# Changing a nanobody against a Mesorhizobium DUF982 protein

The target was a DUF982 domain-containing protein from Mesorhizobium.

Target sequence: MKGSRPVISLLDFDILSRALTSAIRESPESDSMVQARELVCLYTGKKSADQNLIAALLHASRAQLDVEASKTNRPARID

Starting nanobody, numbered sequentially along the chain: EVQLVESGGGLVKPGGSLRLSCAASGRTLSNYNMAWFRQAPGKEREFVSAILINGVLLYADSVKGRFTISRDNAKNSLYLQMNSLRAEDTAVYYCAAKPTAPDFGSSENYDYWGQGTLVTVSS

Structure prediction before any mutation:
Amino acid sequence: MKGSRPVISLLDFDILSRALTSAIRESPESDSMVQARELVCLYTGKKSADQNLIAALLHASRAQLDVEASKTNRPARID
Amino acid sequence: EVQLVESGGGLVKPGGSLRLSCAASGRTLSNYNMAWFRQAPGKEREFVSAILINGVLLYADSVKGRFTISRDNAKNSLYLQMNSLRAEDTAVYYCAAKPTAPDFGSSENYDYWGQGTLVTVSS
Repeated sequence: MKGSRPVISLLDFDILSRALTSAIRESPESDSMVQARELVCLYTGKKSADQNLIAALLHASRAQLDVEASKTNRPARID
Repeated sequence: EVQLVESGGGLVKPGGSLRLSCAASGRTLSNYNMAWFRQAPGKEREFVSAILINGVLLYADSVKGRFTISRDNAKNSLYLQMNSLRAEDTAVYYCAAKPTAPDFGSSENYDYWGQGTLVTVSS
């Protein structure tokens, strides 16, 4: 495949996805696609962001948020 | 339901190259996030590289720029091209697959594993 594939270190990907999760949690009314694009542009120093990297970050952040929700959704104990 | 078989390991001198292959059967690799891990004697298994379903490539800092992960959907195979090999790259390399996104660096979250292929980098 001749086209560019986005490449990122695991460490940087984890940092970005968790930063995105924090941004979504702090500003749930904001467009998460825009938040992700801004983070990628900041990380790369470029004016545009790879759409596949944005999608991967959104999926990872959604999964992180789902795990958080399952932890806080435990029923109260009945003792 | 997915079976993974690694091959291509062997003995190579420092500065040399090897290409590892991971052949899959049972299901197509394009539906999985795929990764290479490695484990040296006496050490914990560590993340090497991943190719995500949507094509994003992840690398451990220690191998970035030297290793290249790729996937051939027609052959249902995953590859790891290893260049500029060093003694510290000596390990058993494992191919792994998972359908979900989080924690790509943690081996605990991968559902399917191959048996491993040994890479030895020595003079």

Nothing here was measured in an experiment, and all structures and effects on binding are computational predictions.

## L to I at position 57, G to A at position 105

The first candidate moved a side-chain branch in the binder's CDR2 loop and added a methyl group in CDR3. The starting design, which served as the template, had no reliable placement on the target, so the contacts of L57 and G105 were unknown. The pair ranked worse. Its placement was also uncertain, leaving no contacts to explain the result.

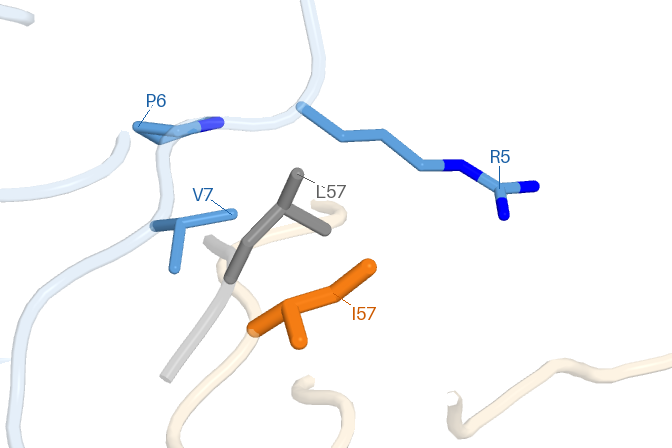
L to I at position 57 near target R5, P6 and V7, with the old side chain in gray, the new one in orange and target residues in blue. The close-ups each come from a single predicted structure, whose polar contacts are dashed; the text goes by what most predictions agree on, which may be fewer bonds.

## G to W at position 55, V to I at position 56

Two neighboring CDR2 residues, neither with known partners, became larger and more hydrophobic. This was predicted to be deleterious. The extra bulk did not settle the nanobody into a trustworthy position.

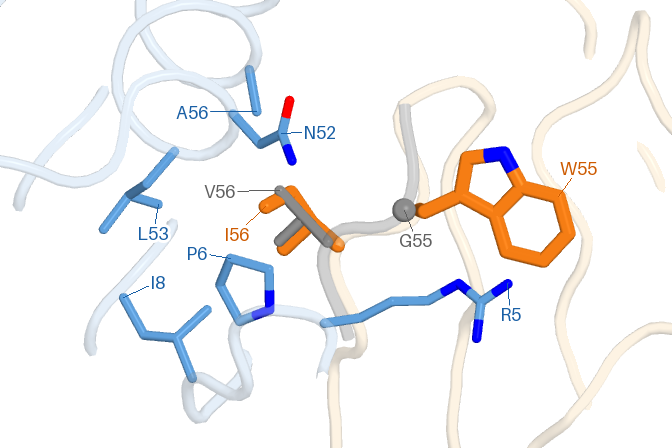
G to W at position 55 and V to I at position 56, with target R5, P6, I8, N52, L53 and A56.

## F to L at position 104, E to S at position 108

These changes removed an aromatic ring and a negative charge from CDR3, at positions whose contacts were undefined. The candidate ranked below the template. How it met the target remained unclear, as did the cause.

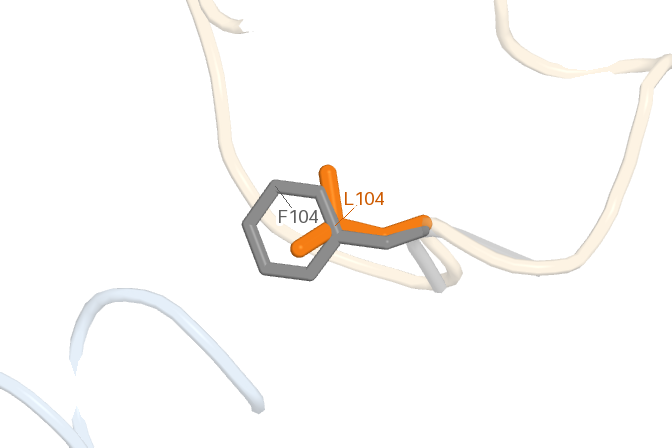
F to L at position 104, with the old binder overlaid on the new pose and no target residue near enough to draw.

## N to F at position 54, G to D at position 105

Here CDR2 gained a ring and CDR3 an acidic group, again replacing residues without assignable contacts. The prediction was that the pair would be damaging. No dependable arrangement of the complex emerged.

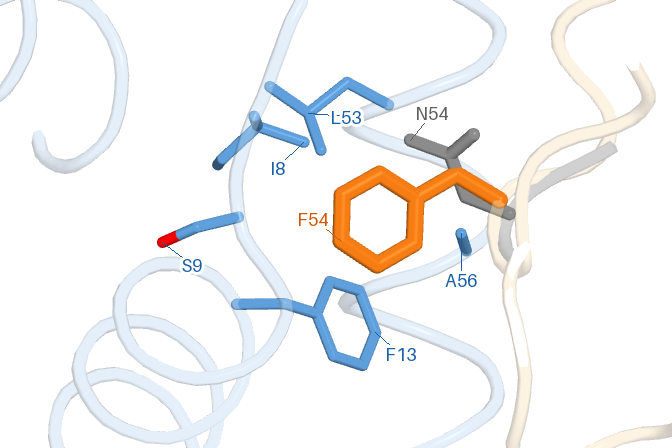
N to F at position 54, with the old binder overlaid on the new pose beside target I8, S9, F13, L53 and A56.

## I to V at position 51, N to S at position 54

Both changes shortened CDR2 side chains whose partners were unknown, keeping one hydrophobic and the other polar. The result ranked worse than the starting design, and its structure was too uncertain to suggest why.

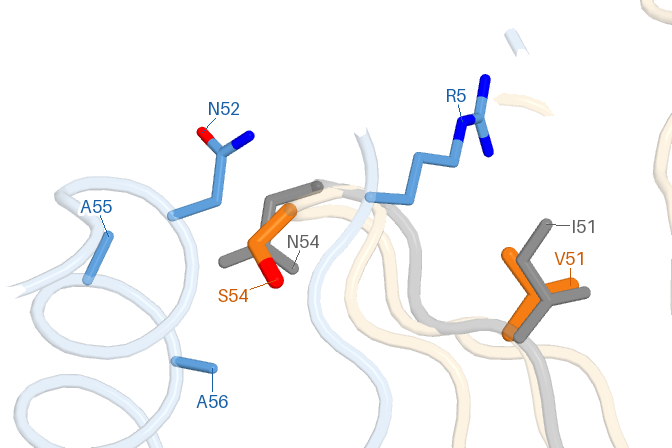
I to V at position 51 and N to S at position 54, with target R5, N52, A55 and A56.

## G to D at position 55, P to A at position 102

A flexible glycine in CDR2 became acidic, and a rigid proline in CDR3 became alanine. Neither old residue had defined contacts. This candidate ranked far better and became the template.

The nanobody now had a credible placement, with its D55 against target R5 and its A102 against A60 on a target helix. A negative charge suits a neighboring arginine, and removing proline may have let CDR3 adapt to the helix. Either change, or both, could have been responsible.

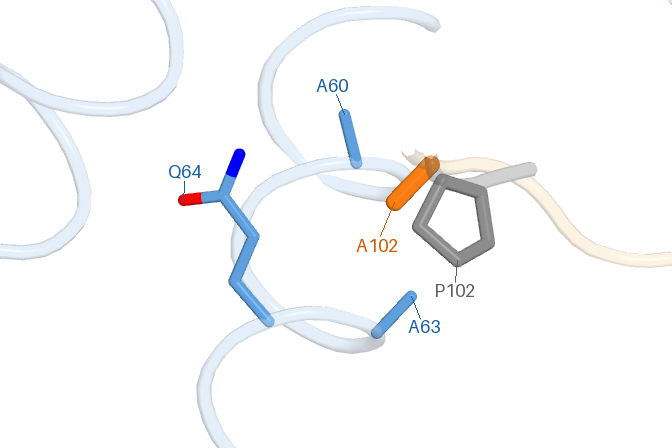
P to A at position 102, with target A60, A63 and Q64.

## N to Q at position 54

This change lengthened a CDR2 amide side chain by one carbon. Binder N54 had hydrogen-bonded to the backbone of target N52 and rested on target A56. Glutamine was predicted to be beneficial and was carried forward.

Q54 made a backbone hydrogen bond to target N52, lay against target N52, A55 and A56, and hydrogen-bonded to target H59. The extra length probably let it cover more of the helix while reaching a polar partner.

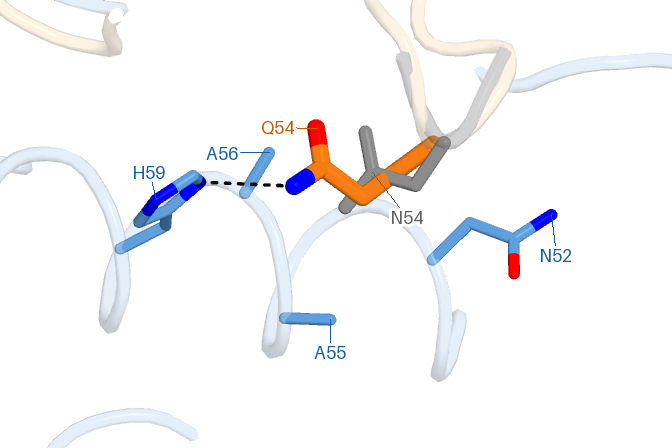
N to Q at position 54, with target N52, A55, A56 and H59.

## K to Q at position 98, F to L at position 104

In CDR3, K98 had made no lasting contact with the target, while F104 had leaned on target F13. Replacing both produced a design that ranked better, and it took over as the template.

Q98 likewise had no stable partner, and L104 kept the F13 contact. Elsewhere, binder L58 gained contacts with target I8 and L10, and binder A101 with target A60. The loops may have settled more closely, though neither change was tested alone. L104 had also appeared in an earlier, lower-ranked pair, so its context may have mattered.

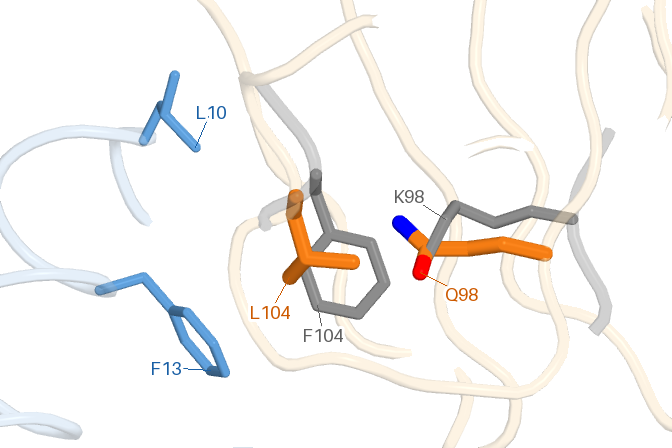
K to Q at position 98 and F to L at position 104, with target L10 and F13.

## L to F at position 58, L to F at position 104

This candidate put a ring into CDR2 and restored the one in CDR3. Binder L58 had touched target I8, L10 and F13, and binder L104 had shared F13. The combination was predicted to be strongly deleterious.

F58 added target S9 to its contacts and F104 added target L10. However, binder Y59 lost its backbone hydrogen bond with target I8, binder L52 left target F13, and binder Q54 stopped resting on target N52. Two rings on one hydrophobic patch may have crowded their neighbors out of place.

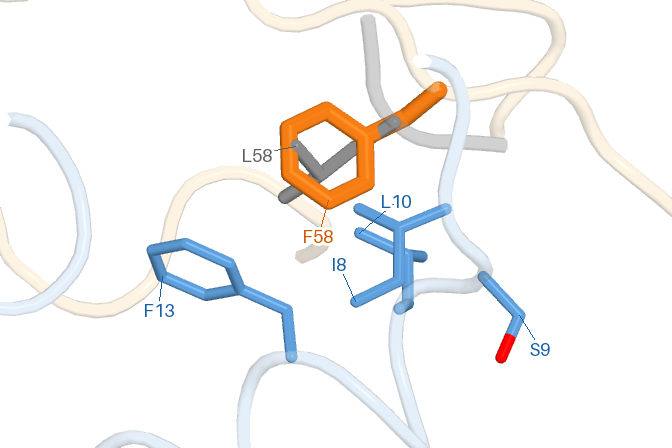
L to F at position 58, with target I8, S9, L10 and F13.

## I to Y at position 53, A to Q at position 102

Larger, more polar residues replaced I53 in CDR2, which had only grazed target H59, and A102 in CDR3, which by now sat against target A63. The candidate ranked worse.

Y53 made fuller contact with target H59 and Q102 reached target V67, but binder L58 lost target L10. Added bulk along the helix may have eased the binder away from the hydrophobic patch.

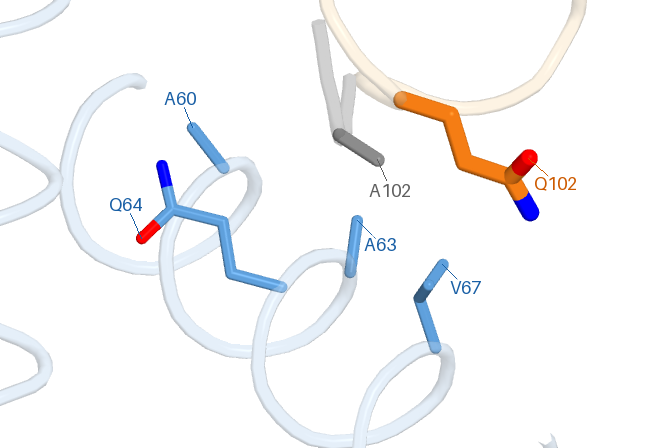
A to Q at position 102, with target A60, A63, Q64 and V67.

## V to Q at position 56

Binder V56 in CDR2 had nestled among target P6, N52, L53 and A56. Swapping it for a longer, polar glutamine was predicted to be highly damaging.

Q56 hydrogen-bonded to the backbone of target P6 and L53 and kept most of valine's contacts. Around it, binder L57 lost its backbone bond with target P6, while binder Q54 and L58 lost their packing against target N52 and I8, respectively. The site appeared to prefer a compact hydrophobic group, and the new hydrogen bonds apparently could not repay the disruption.

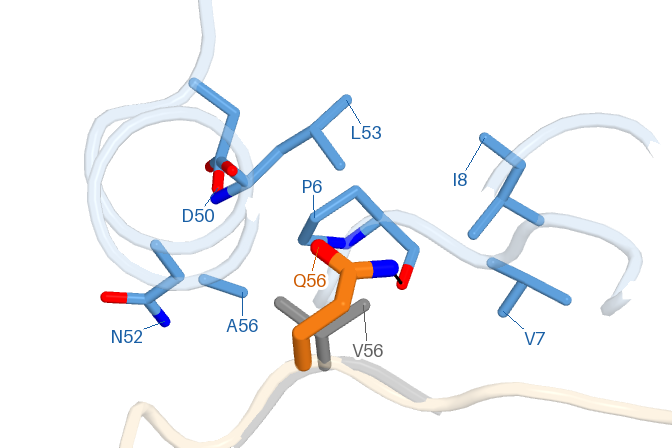
V to Q at position 56, with target residues including P6, N52, L53 and A56.

## L to I at position 52, G to L at position 105

Binder L52 in CDR2 had pressed against target F13, and G105 in CDR3 had just brushed target L10. With both replaced, the design ranked far worse.

The complex could no longer be modelled reliably, so no new contacts could be read. Leucine may have needed more room than position 105 offered, or branching nearer the backbone may have disturbed position 52.

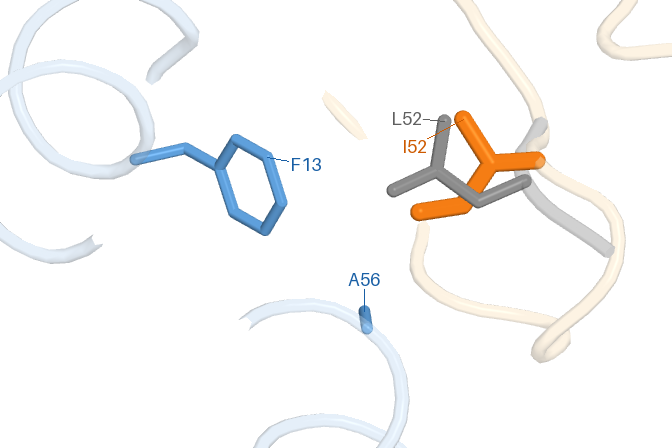
L to I at position 52, with target F13 and A56.

## L to T at position 52, Y to S at position 59

Two CDR2 residues became small and polar. L52 had contacted target F13, while Y59 had covered target V7 and formed backbone hydrogen bonds with target I8 and L10. The predicted effect was severely deleterious.

S59 kept those bonds but lost V7, and T52 only skimmed target A56. Binder D55 gained a backbone hydrogen bond to target R5, but target P6 lost its packing with binder V56 and its backbone bond with binder L57. Binder A102 also left target A63. Stripping away hydrophobic surface probably loosened the wider interface.

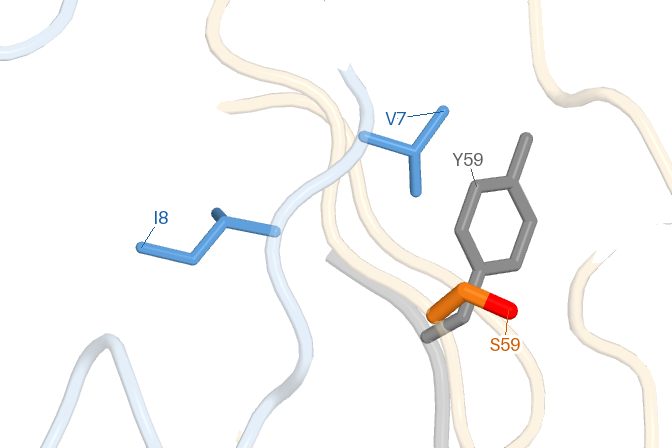
Y to S at position 59, with target V7 and I8.

## Q to W at position 54, D to Y at position 55

Aromatic residues replaced two polar ones in CDR2. In the template, Q54 hydrogen-bonded to target H59 and D55 formed a salt bridge with target R5. This candidate ranked far below it.

W54 still lay along the helix and Y55 still touched R5, but the H59 hydrogen bond and the salt bridge were gone. Surface contact alone seemed a poor substitute for matched polar chemistry.

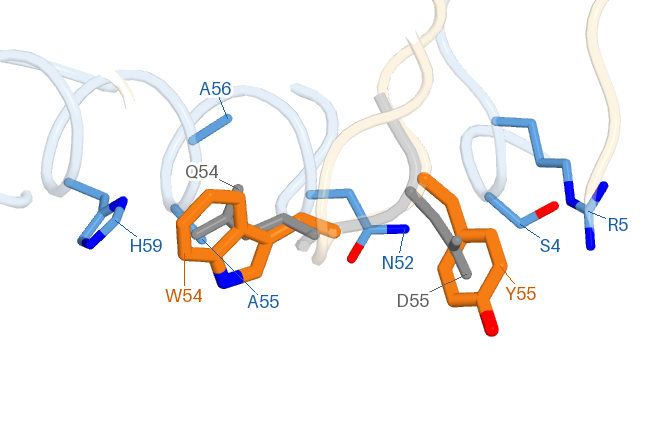
Q to W at position 54 and D to Y at position 55, with target S4, R5, N52, A55, A56 and H59.

## N to S at position 33, L to Y at position 57

N33 in CDR1 had made only glancing contact with target H59. L57 in CDR2 had rested on target R5 and V7, pairing its backbone with target P6 and I8. Together, the changes were predicted to be damaging.

Y57 preserved leucine's contacts, and S33 had no consistent partner. Binder Q54 and D55 lost their packing against target N52 and R5, respectively, perhaps because the larger ring nudged the loop.

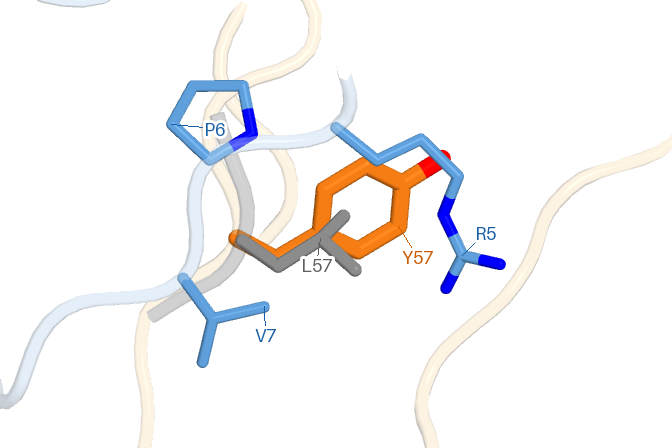
L to Y at position 57, with target R5, P6 and V7.

## L to W at position 58, Y to H at position 59

In CDR2, L58 had fitted against target I8, L10 and F13, while Y59 had run alongside the target strand at V7, I8 and L10. The candidate ranked much worse.

The binder shifted. Its W58 touched target P6, S9, L10 and F13 and hydrogen-bonded to the I8 backbone, but its H59 lost the strand pairing and scarcely reached target R5. Binder D55 and L57 formed backbone bonds with target S4, while the R5 salt bridge and the hydrogen bond from binder Q54 to target H59 disappeared. The pair may have pushed CDR2 out of alignment with the strand.

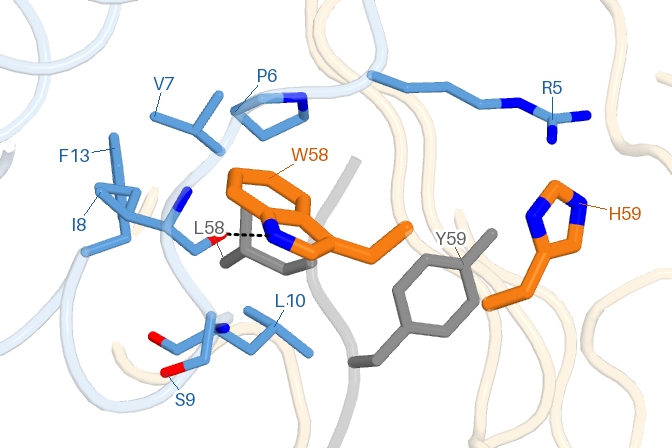
L to W at position 58 and Y to H at position 59, with target R5 through L10 and F13.

## The resulting design

The best design was the template formed by K to Q at position 98 and F to L at position 104. It also carried G to D at position 55, P to A at position 102 and N to Q at position 54. It ranked far better than the start and had a confidently predicted interface.

Final sequence: EVQLVESGGGLVKPGGSLRLSCAASGRTLSNYNMAWFRQAPGKEREFVSAILIQDVLLYADSVKGRFTISRDNAKNSLYLQMNSLRAEDTAVYYCAAQPTAADLGSSENYDYWGQGTLVTVSS

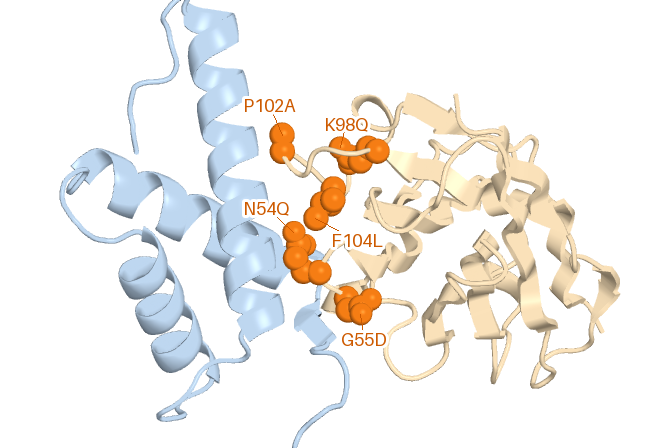
The final complex, with the target in pale blue, the binder in pale orange and side chains that differ from the start as orange spheres.

## What this target wants from a binder

The predictions favored an interface carried by CDR2, with the backbones of binder L57 and Y59 paired to target P6, I8 and L10. Beside them, they favored a compact hydrophobic residue at position 56 and a glutamine at position 54 long enough to reach target H59. Those two preferences were the only ones tested by single changes. An acidic residue at position 55 complemented target R5.

The hydrophobic patch of target I8, L10 and F13 was covered by binder L52, L58 and L104, with framework F47 on L10. Small binder residues A101 and A102 fitted against the helix at target H59, A60 and A63. Binder D103 remained near the like-charged target D14, a possible repulsion that went untested.

The predictions disfavored glutamine at position 56, as well as combinations that put rings at positions 54, 55 or 58, enlarged position 105, or made positions 52 and 59 small and polar. New contacts did not make up for disturbing the backbone pairing and the packing around it.